Student: A cysteine sits on a helix in this site, close to an arginine and an aspartate. The protein is the Fe-only/vanadium nitrogenase subunit delta from Desulfobacter.

The target sequence is: MMKDKIEAVVNYIQERCLWQFVSRSWDREENIQGIMEMAVSLFNDEKVVLETDYDRCWFADAKIFISDVKRLFSWSKDLTKEEAKALFTGVKDRMLEITVEKSRNEELNVPYY

The starting minibinder, of 92 residues, is: SIIKFVVFVLDEYGGPILVVEVEVNSLDDLKEESKKAVREKDPEMPEEVYKLIDEVVDEFIEVVKENPDEESGLAASVFSDNYRVIILELEN

Folding the sequences together gives this model.
Amino acid sequence: MMKDKIEAVVNYIQERCLWQFVSRSWDREENIQGIMEMAVSLFNDEKVVLETDYDRCWFADAKIFISDVKRLFSWSKDLTKEEAKALFTGVKDRMLEITVEKSRNEELNVPYY
Amino acid sequence: SIIKFVVFVLDEYGGPILVVEVEVNSLDDLKEESKKAVREKDPEMPEEVYKLIDEVVDEFIEVVKENPDEESGLAASVFSDNYRVIILELEN
Repeated sequence: MMKDKIEAVVNYIQERCLWQFVSRSWDREENIQGIMEMAVSLFNDEKVVLETDYDRCWFADAKIFISDVKRLFSWSKDLTKEEAKALFTGVKDRMLEITVEKSRNEELNVPYY
Repeated sequence: SIIKFVVFVLDEYGGPILVVEVEVNSLDDLKEESKKAVREKDPEMPEEVYKLIDEVVDEFIEVVKENPDEESGLAASVFSDNYRVIILELEN
């Protein structure tokens, strides 16, 4: 089920330093959205435009993330382009929800996450 | 042939504070050429960052070994409490 796959990836991100570092940024919502949008494009071999240092950082993070997903989750090789988009969009939405929840509980280091 | 990289140094708030491009003929030169590029662009960069550069290059080399079917475009990152360093191989 797609929901189980989304949860597996979200749990992986939360257990790794990447989430802890990204969640500390003032621009964390933009970073989460940027990285996951780039992940969809990279997974599906779609062209990306890199205009800023932030775009280049998002691209690099998406590359690392996609490499990890492919290595850690054997089912990822069987995803269609539409399923990959659903997965990373779901991961994005869940990470954004978790960021709001943690901000309410004062679990994050900066005023807004 | 020439292998092109971008090295990003990010602060504790996730902002890129330094971005350098590095070209090498061999991965064996990547640590020293990356540190040289960072020092040249910002001589005040703390030693903590240079240690992270050593670590991220070591991690990148492991990523290459773990992905033998990938010709280019791999990346790696490492963290400390104060900095994050990302290395990205540019595609030919």

How does the binder meet that cysteine?

Tutor: The cysteine is target C57, and binder F8, L10 and P16 lie against it. Binder E21 and R84 form salt bridges with target R56 and D61. Every structure here, and every verdict on binding, is computed rather than measured.

Student: The first trial is F8E+L88W. What happens?

Tutor: It ranks far worse. Both binder positions are on strands, with F8 resting on target R56 and C57, and L88 on target F59 and A60. Afterwards the complex cannot be modelled reliably. Burying a charge or adding a bulky indole could each be responsible.

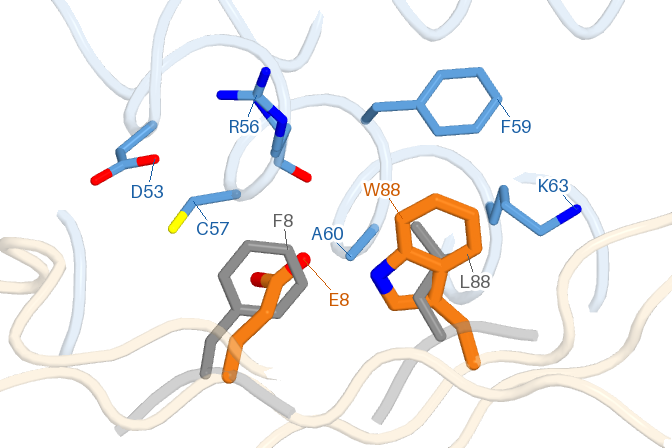
Binder substitutions F8E+L88W near target R56, C57, F59 and A60, with old side chains in gray, new ones in orange and target residues in blue. In every panel, a dashed line is a polar contact in that particular model; the description keeps to bonds found in a majority of the models.

Student: What about F8Q+F79V?

Tutor: This also ranks far worse, with no dependable placement of the binder. Strand residue F79 has no lasting target contact to lose, so suspicion falls on replacing the ring at position 8 with a polar amide, though the pair doesn't prove it.

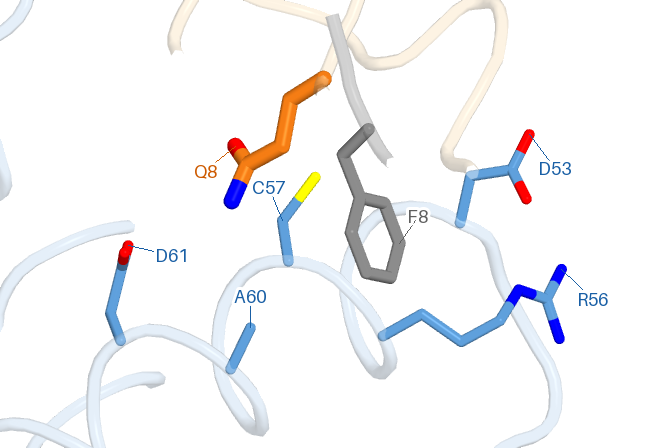
Binder F8Q near target D53, R56 and C57.

Student: And F8W+D11E?

Tutor: Again the design ranks far worse, and its binding position is uncertain. Binder D11 is a loop residue with no regular hold on the target. Tryptophan keeps position 8 aromatic, but may be too large for the space beside target R56 and C57.

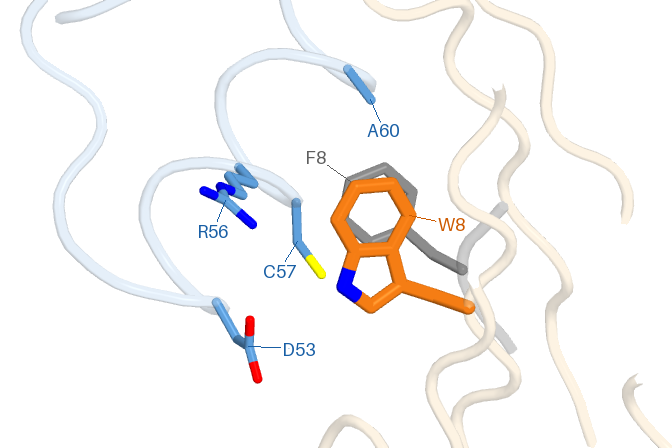
Binder F8W near target R56, C57 and A60.

Student: How does E66K+A75K fare?

Tutor: It ranks far worse. Binder E66, on a helix, only grazes target R71, and K66 makes no consistent contact. Strand residue A75 sits against target I64, whereas K75 reaches target C57 and A60 and pairs with D61. The binder shifts: its F79 meets target Y113, but its V6, F8 and L10 lose their packing around target R56 and C57. The long lysine plausibly displaces it, and the new salt bridge doesn't compensate.

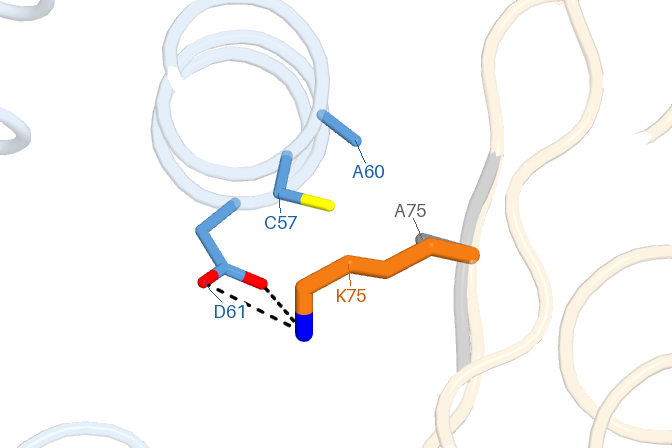
Binder A75K near target C57, A60 and D61, with the old binder laid onto the new pose.

Student: What does D81E do?

Tutor: The ranking is about the same. This binder loop position goes from no stable contact to a hydrogen bond, involving backbone, with target R24. Such a bond may gain little over bonding to water. The starting design remains the running best.

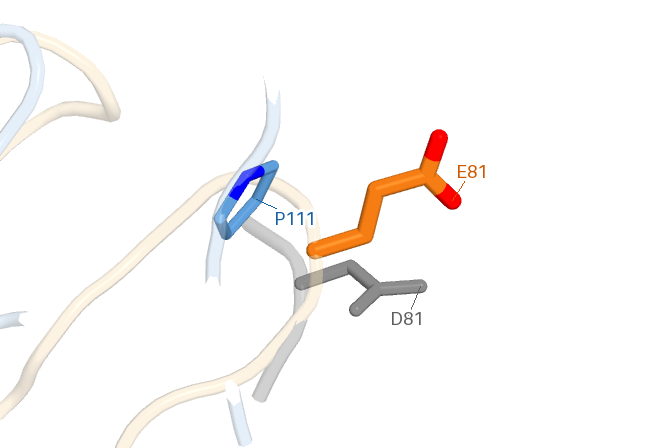
Binder D81E near target P111.

Student: And R84L?

Tutor: That ranks worse. The arginine, on a binder strand, pairs with target D61, while leucine finds no lasting partner. Binder F8 gains target A60, and binder Y13 leaves target W26. Losing the charge pair is the likeliest cost.

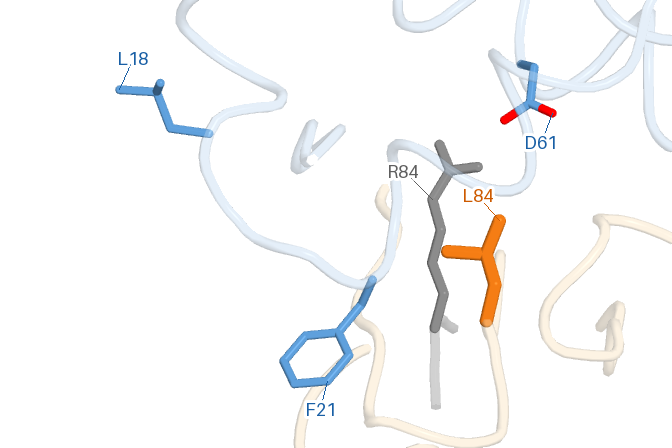
Binder R84L near target L18, F21 and D61.

Student: Next is P16M+F79H.

Tutor: This ranks better and becomes the running best. In its loop, M16 covers the same target residues as the proline, D53, Y54 and C57, and its flexible side chain may fit them more closely. H79 settles against target C17 and F21, where phenylalanine had no steady contact. Binder F8 adds target D53 and binder L88 adds R56, while binder V6, L10 and Y13 lose their packing. Neither substitution can take the credit alone.

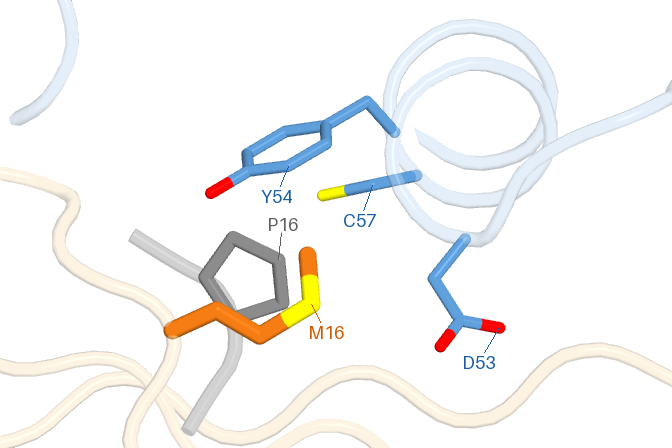
Binder P16M near target D53, Y54 and C57.

Student: With those carried forward, what about I3L+E44K?

Tutor: It ranks roughly level with the running best. Neither binder position, 3 on a strand or 44 in a loop, engages the target before or after. A salt bridge between binder E12 and target R24 disappears without evident cost.

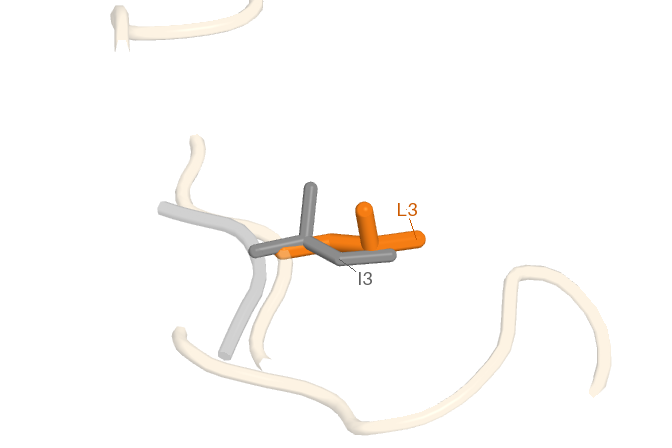
Binder I3L, with no target residue close enough to draw.

Student: What comes of A76F?

Tutor: There is no real change in rank. Alanine and phenylalanine both just brush target I64 from this strand, so the ring adds little. Elsewhere contacts are traded: for example, binder V6 and L10 regain target R56 and C57, while binder L88 leaves R56.

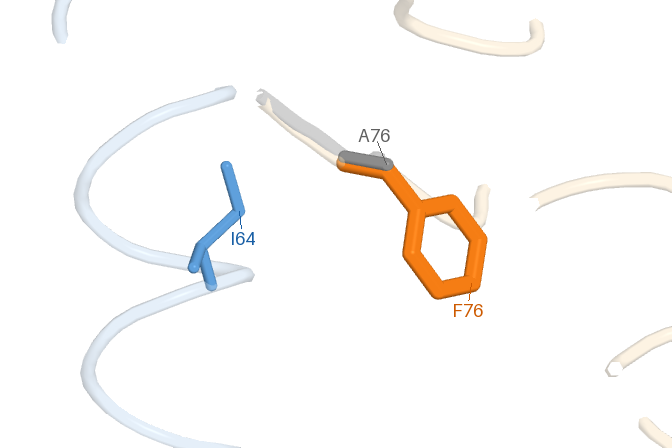
Binder A76F near target I64.

Student: And Y83Q?

Tutor: The design ranks much the same. The tyrosine, in a binder loop, only skims target F21, and glutamine has no persistent contact. That light aromatic touch seems dispensable.

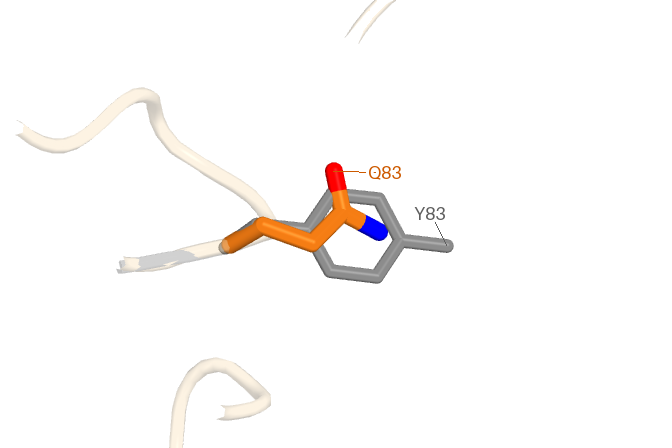
Binder Y83Q, with no target residue close enough to draw.

Student: How about H79V?

Tutor: It ranks about equally. Valine packs against target W19 in place of C17 and F21, and the bridge from binder E12 to target R24 drops out. Histidine is therefore not uniquely suited here. That hints that M16 matters in the earlier gain, although valine's own contact may simply be standing in for histidine's.

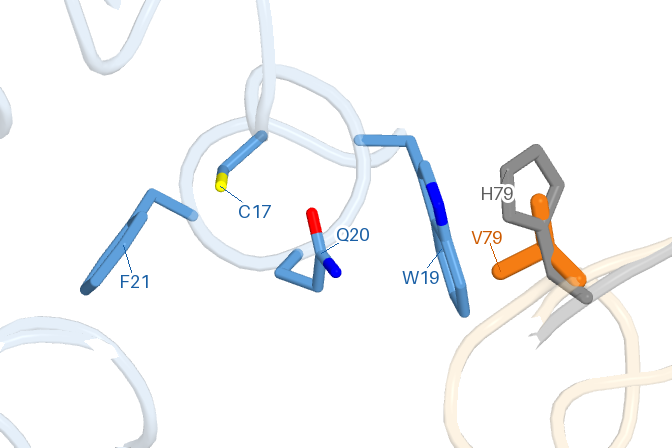
Binder H79V near target C17, W19 and F21.

Student: Then Y13Q+D81Q?

Tutor: The ranking hardly moves. Like the tyrosine, binder Q13 only skirts the target's R24, S25 and W26 from its loop. Binder Q81 picks up target Y112 and Y113, and binder E12 again loses its bridge. These loop contacts appear peripheral, and the running best stands.

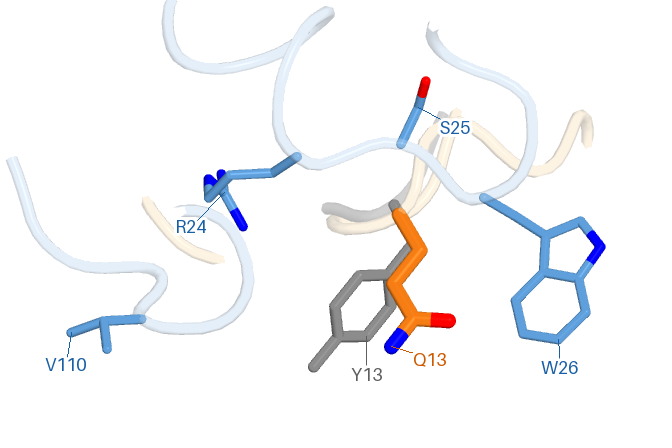
Binder Y13Q near target R24, S25 and W26.

Student: What happens with E91P?

Tutor: It ranks better and is carried forward as the running best. Binder E91, in the terminal loop, pairs with target K63 in the starting design but has no steady partner after P16M+F79H. Proline lies against target L50 and F59, and binder V6 and L90 now pack against target R56. A nonpolar ring suits that greasy patch, and proline may also stiffen the tail.

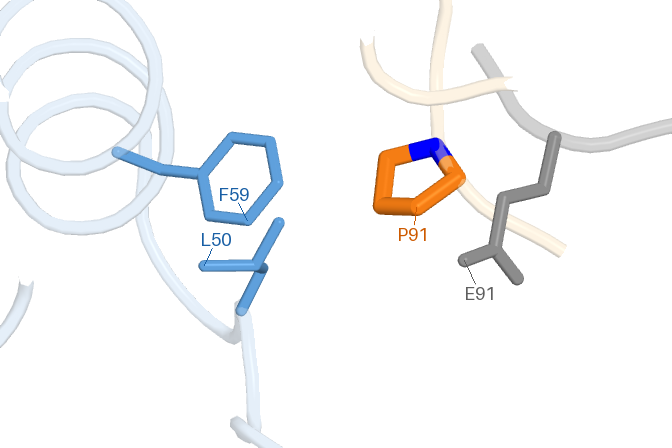
Binder E91P near target L50 and F59.

Student: What about F8R?

Tutor: That ranks far worse. Phenylalanine here covers target D53, R56 and C57, and with arginine no trustworthy complex emerges. This substitution comes alone, so position 8 is responsible. Taken with the glutamate, glutamine and tryptophan variants, it suggests a snug space that needs both phenylalanine's size and its nonpolar face.

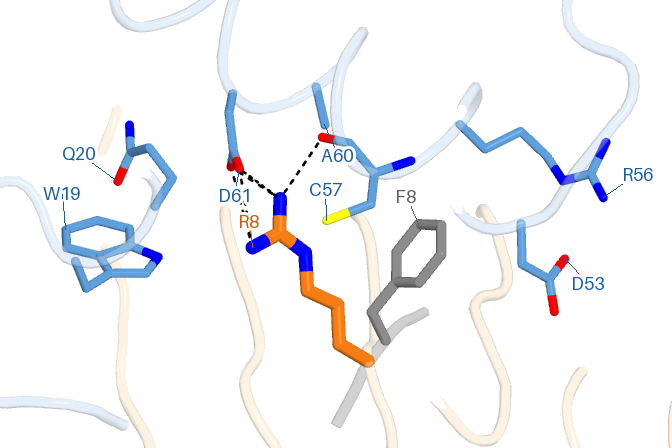
Binder F8R near target D53, R56, C57 and D61.

Student: And A75H?

Tutor: It too ranks far worse. The alanine nestles against target A60 and I64, and the histidine variant cannot be placed with confidence. As with lysine, the likely trouble is size, since this strand seems to pass too close to the target helix for a large side chain.

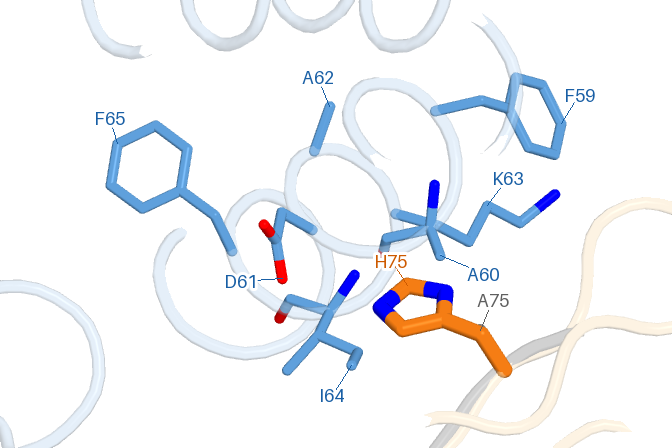
Binder A75H near target A60, D61 and I64, with the variant laid onto the earlier design's pose.

Student: What does E44K do by itself?

Tutor: The rank is essentially unchanged. Neither charge at this binder loop position engages the target. A backbone hydrogen bond from binder G73 to target K63 appears without apparent benefit, and the substitution is not kept.

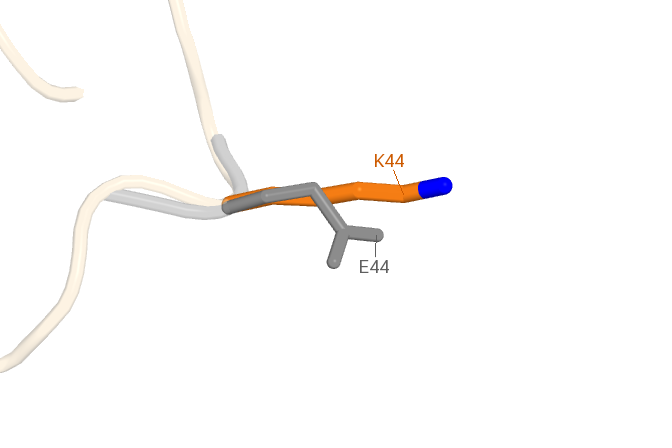
Binder E44K, with no target residue close enough to draw.

Student: Which design is best overall?

Tutor: The one carrying P16M+F79H+E91P. It ranks far better than the start, and its interface is predicted with confidence.

Its sequence is: SIIKFVVFVLDEYGGMILVVEVEVNSLDDLKEESKKAVREKDPEMPEEVYKLIDEVVDEFIEVVKENPDEESGLAASVHSDNYRVIILELPN

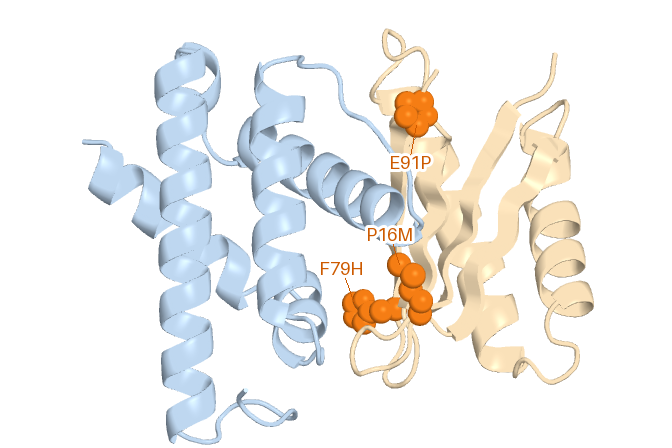
The whole final complex, with the target in pale blue, the binder in pale orange and side chains that differ from the start as orange spheres.

Student: So what does this target want from a binder?

Tutor: The predictions favor close, largely nonpolar cover over the target helix running from D53 to I64. That means phenylalanine at binder position 8, against target D53, R56 and C57, and a small residue, alanine, at 75, against target A60 and I64. They favor arginine at binder 84 to pair with target D61, and proline at 91 against target L50 and F59. Methionine at binder 16 belongs to an improving pair, while 79 accepts histidine or valine. Binder L88 and the salt bridge from binder E21 to target R56 also contribute contacts, but neither is tested alone.

The changes to avoid are charged, polar or larger residues at binder position 8, bulk at 75, and loss of the positive charge at 84. Extra contacts at the rim, such as those from binder position 81, bring no predicted gain in binding.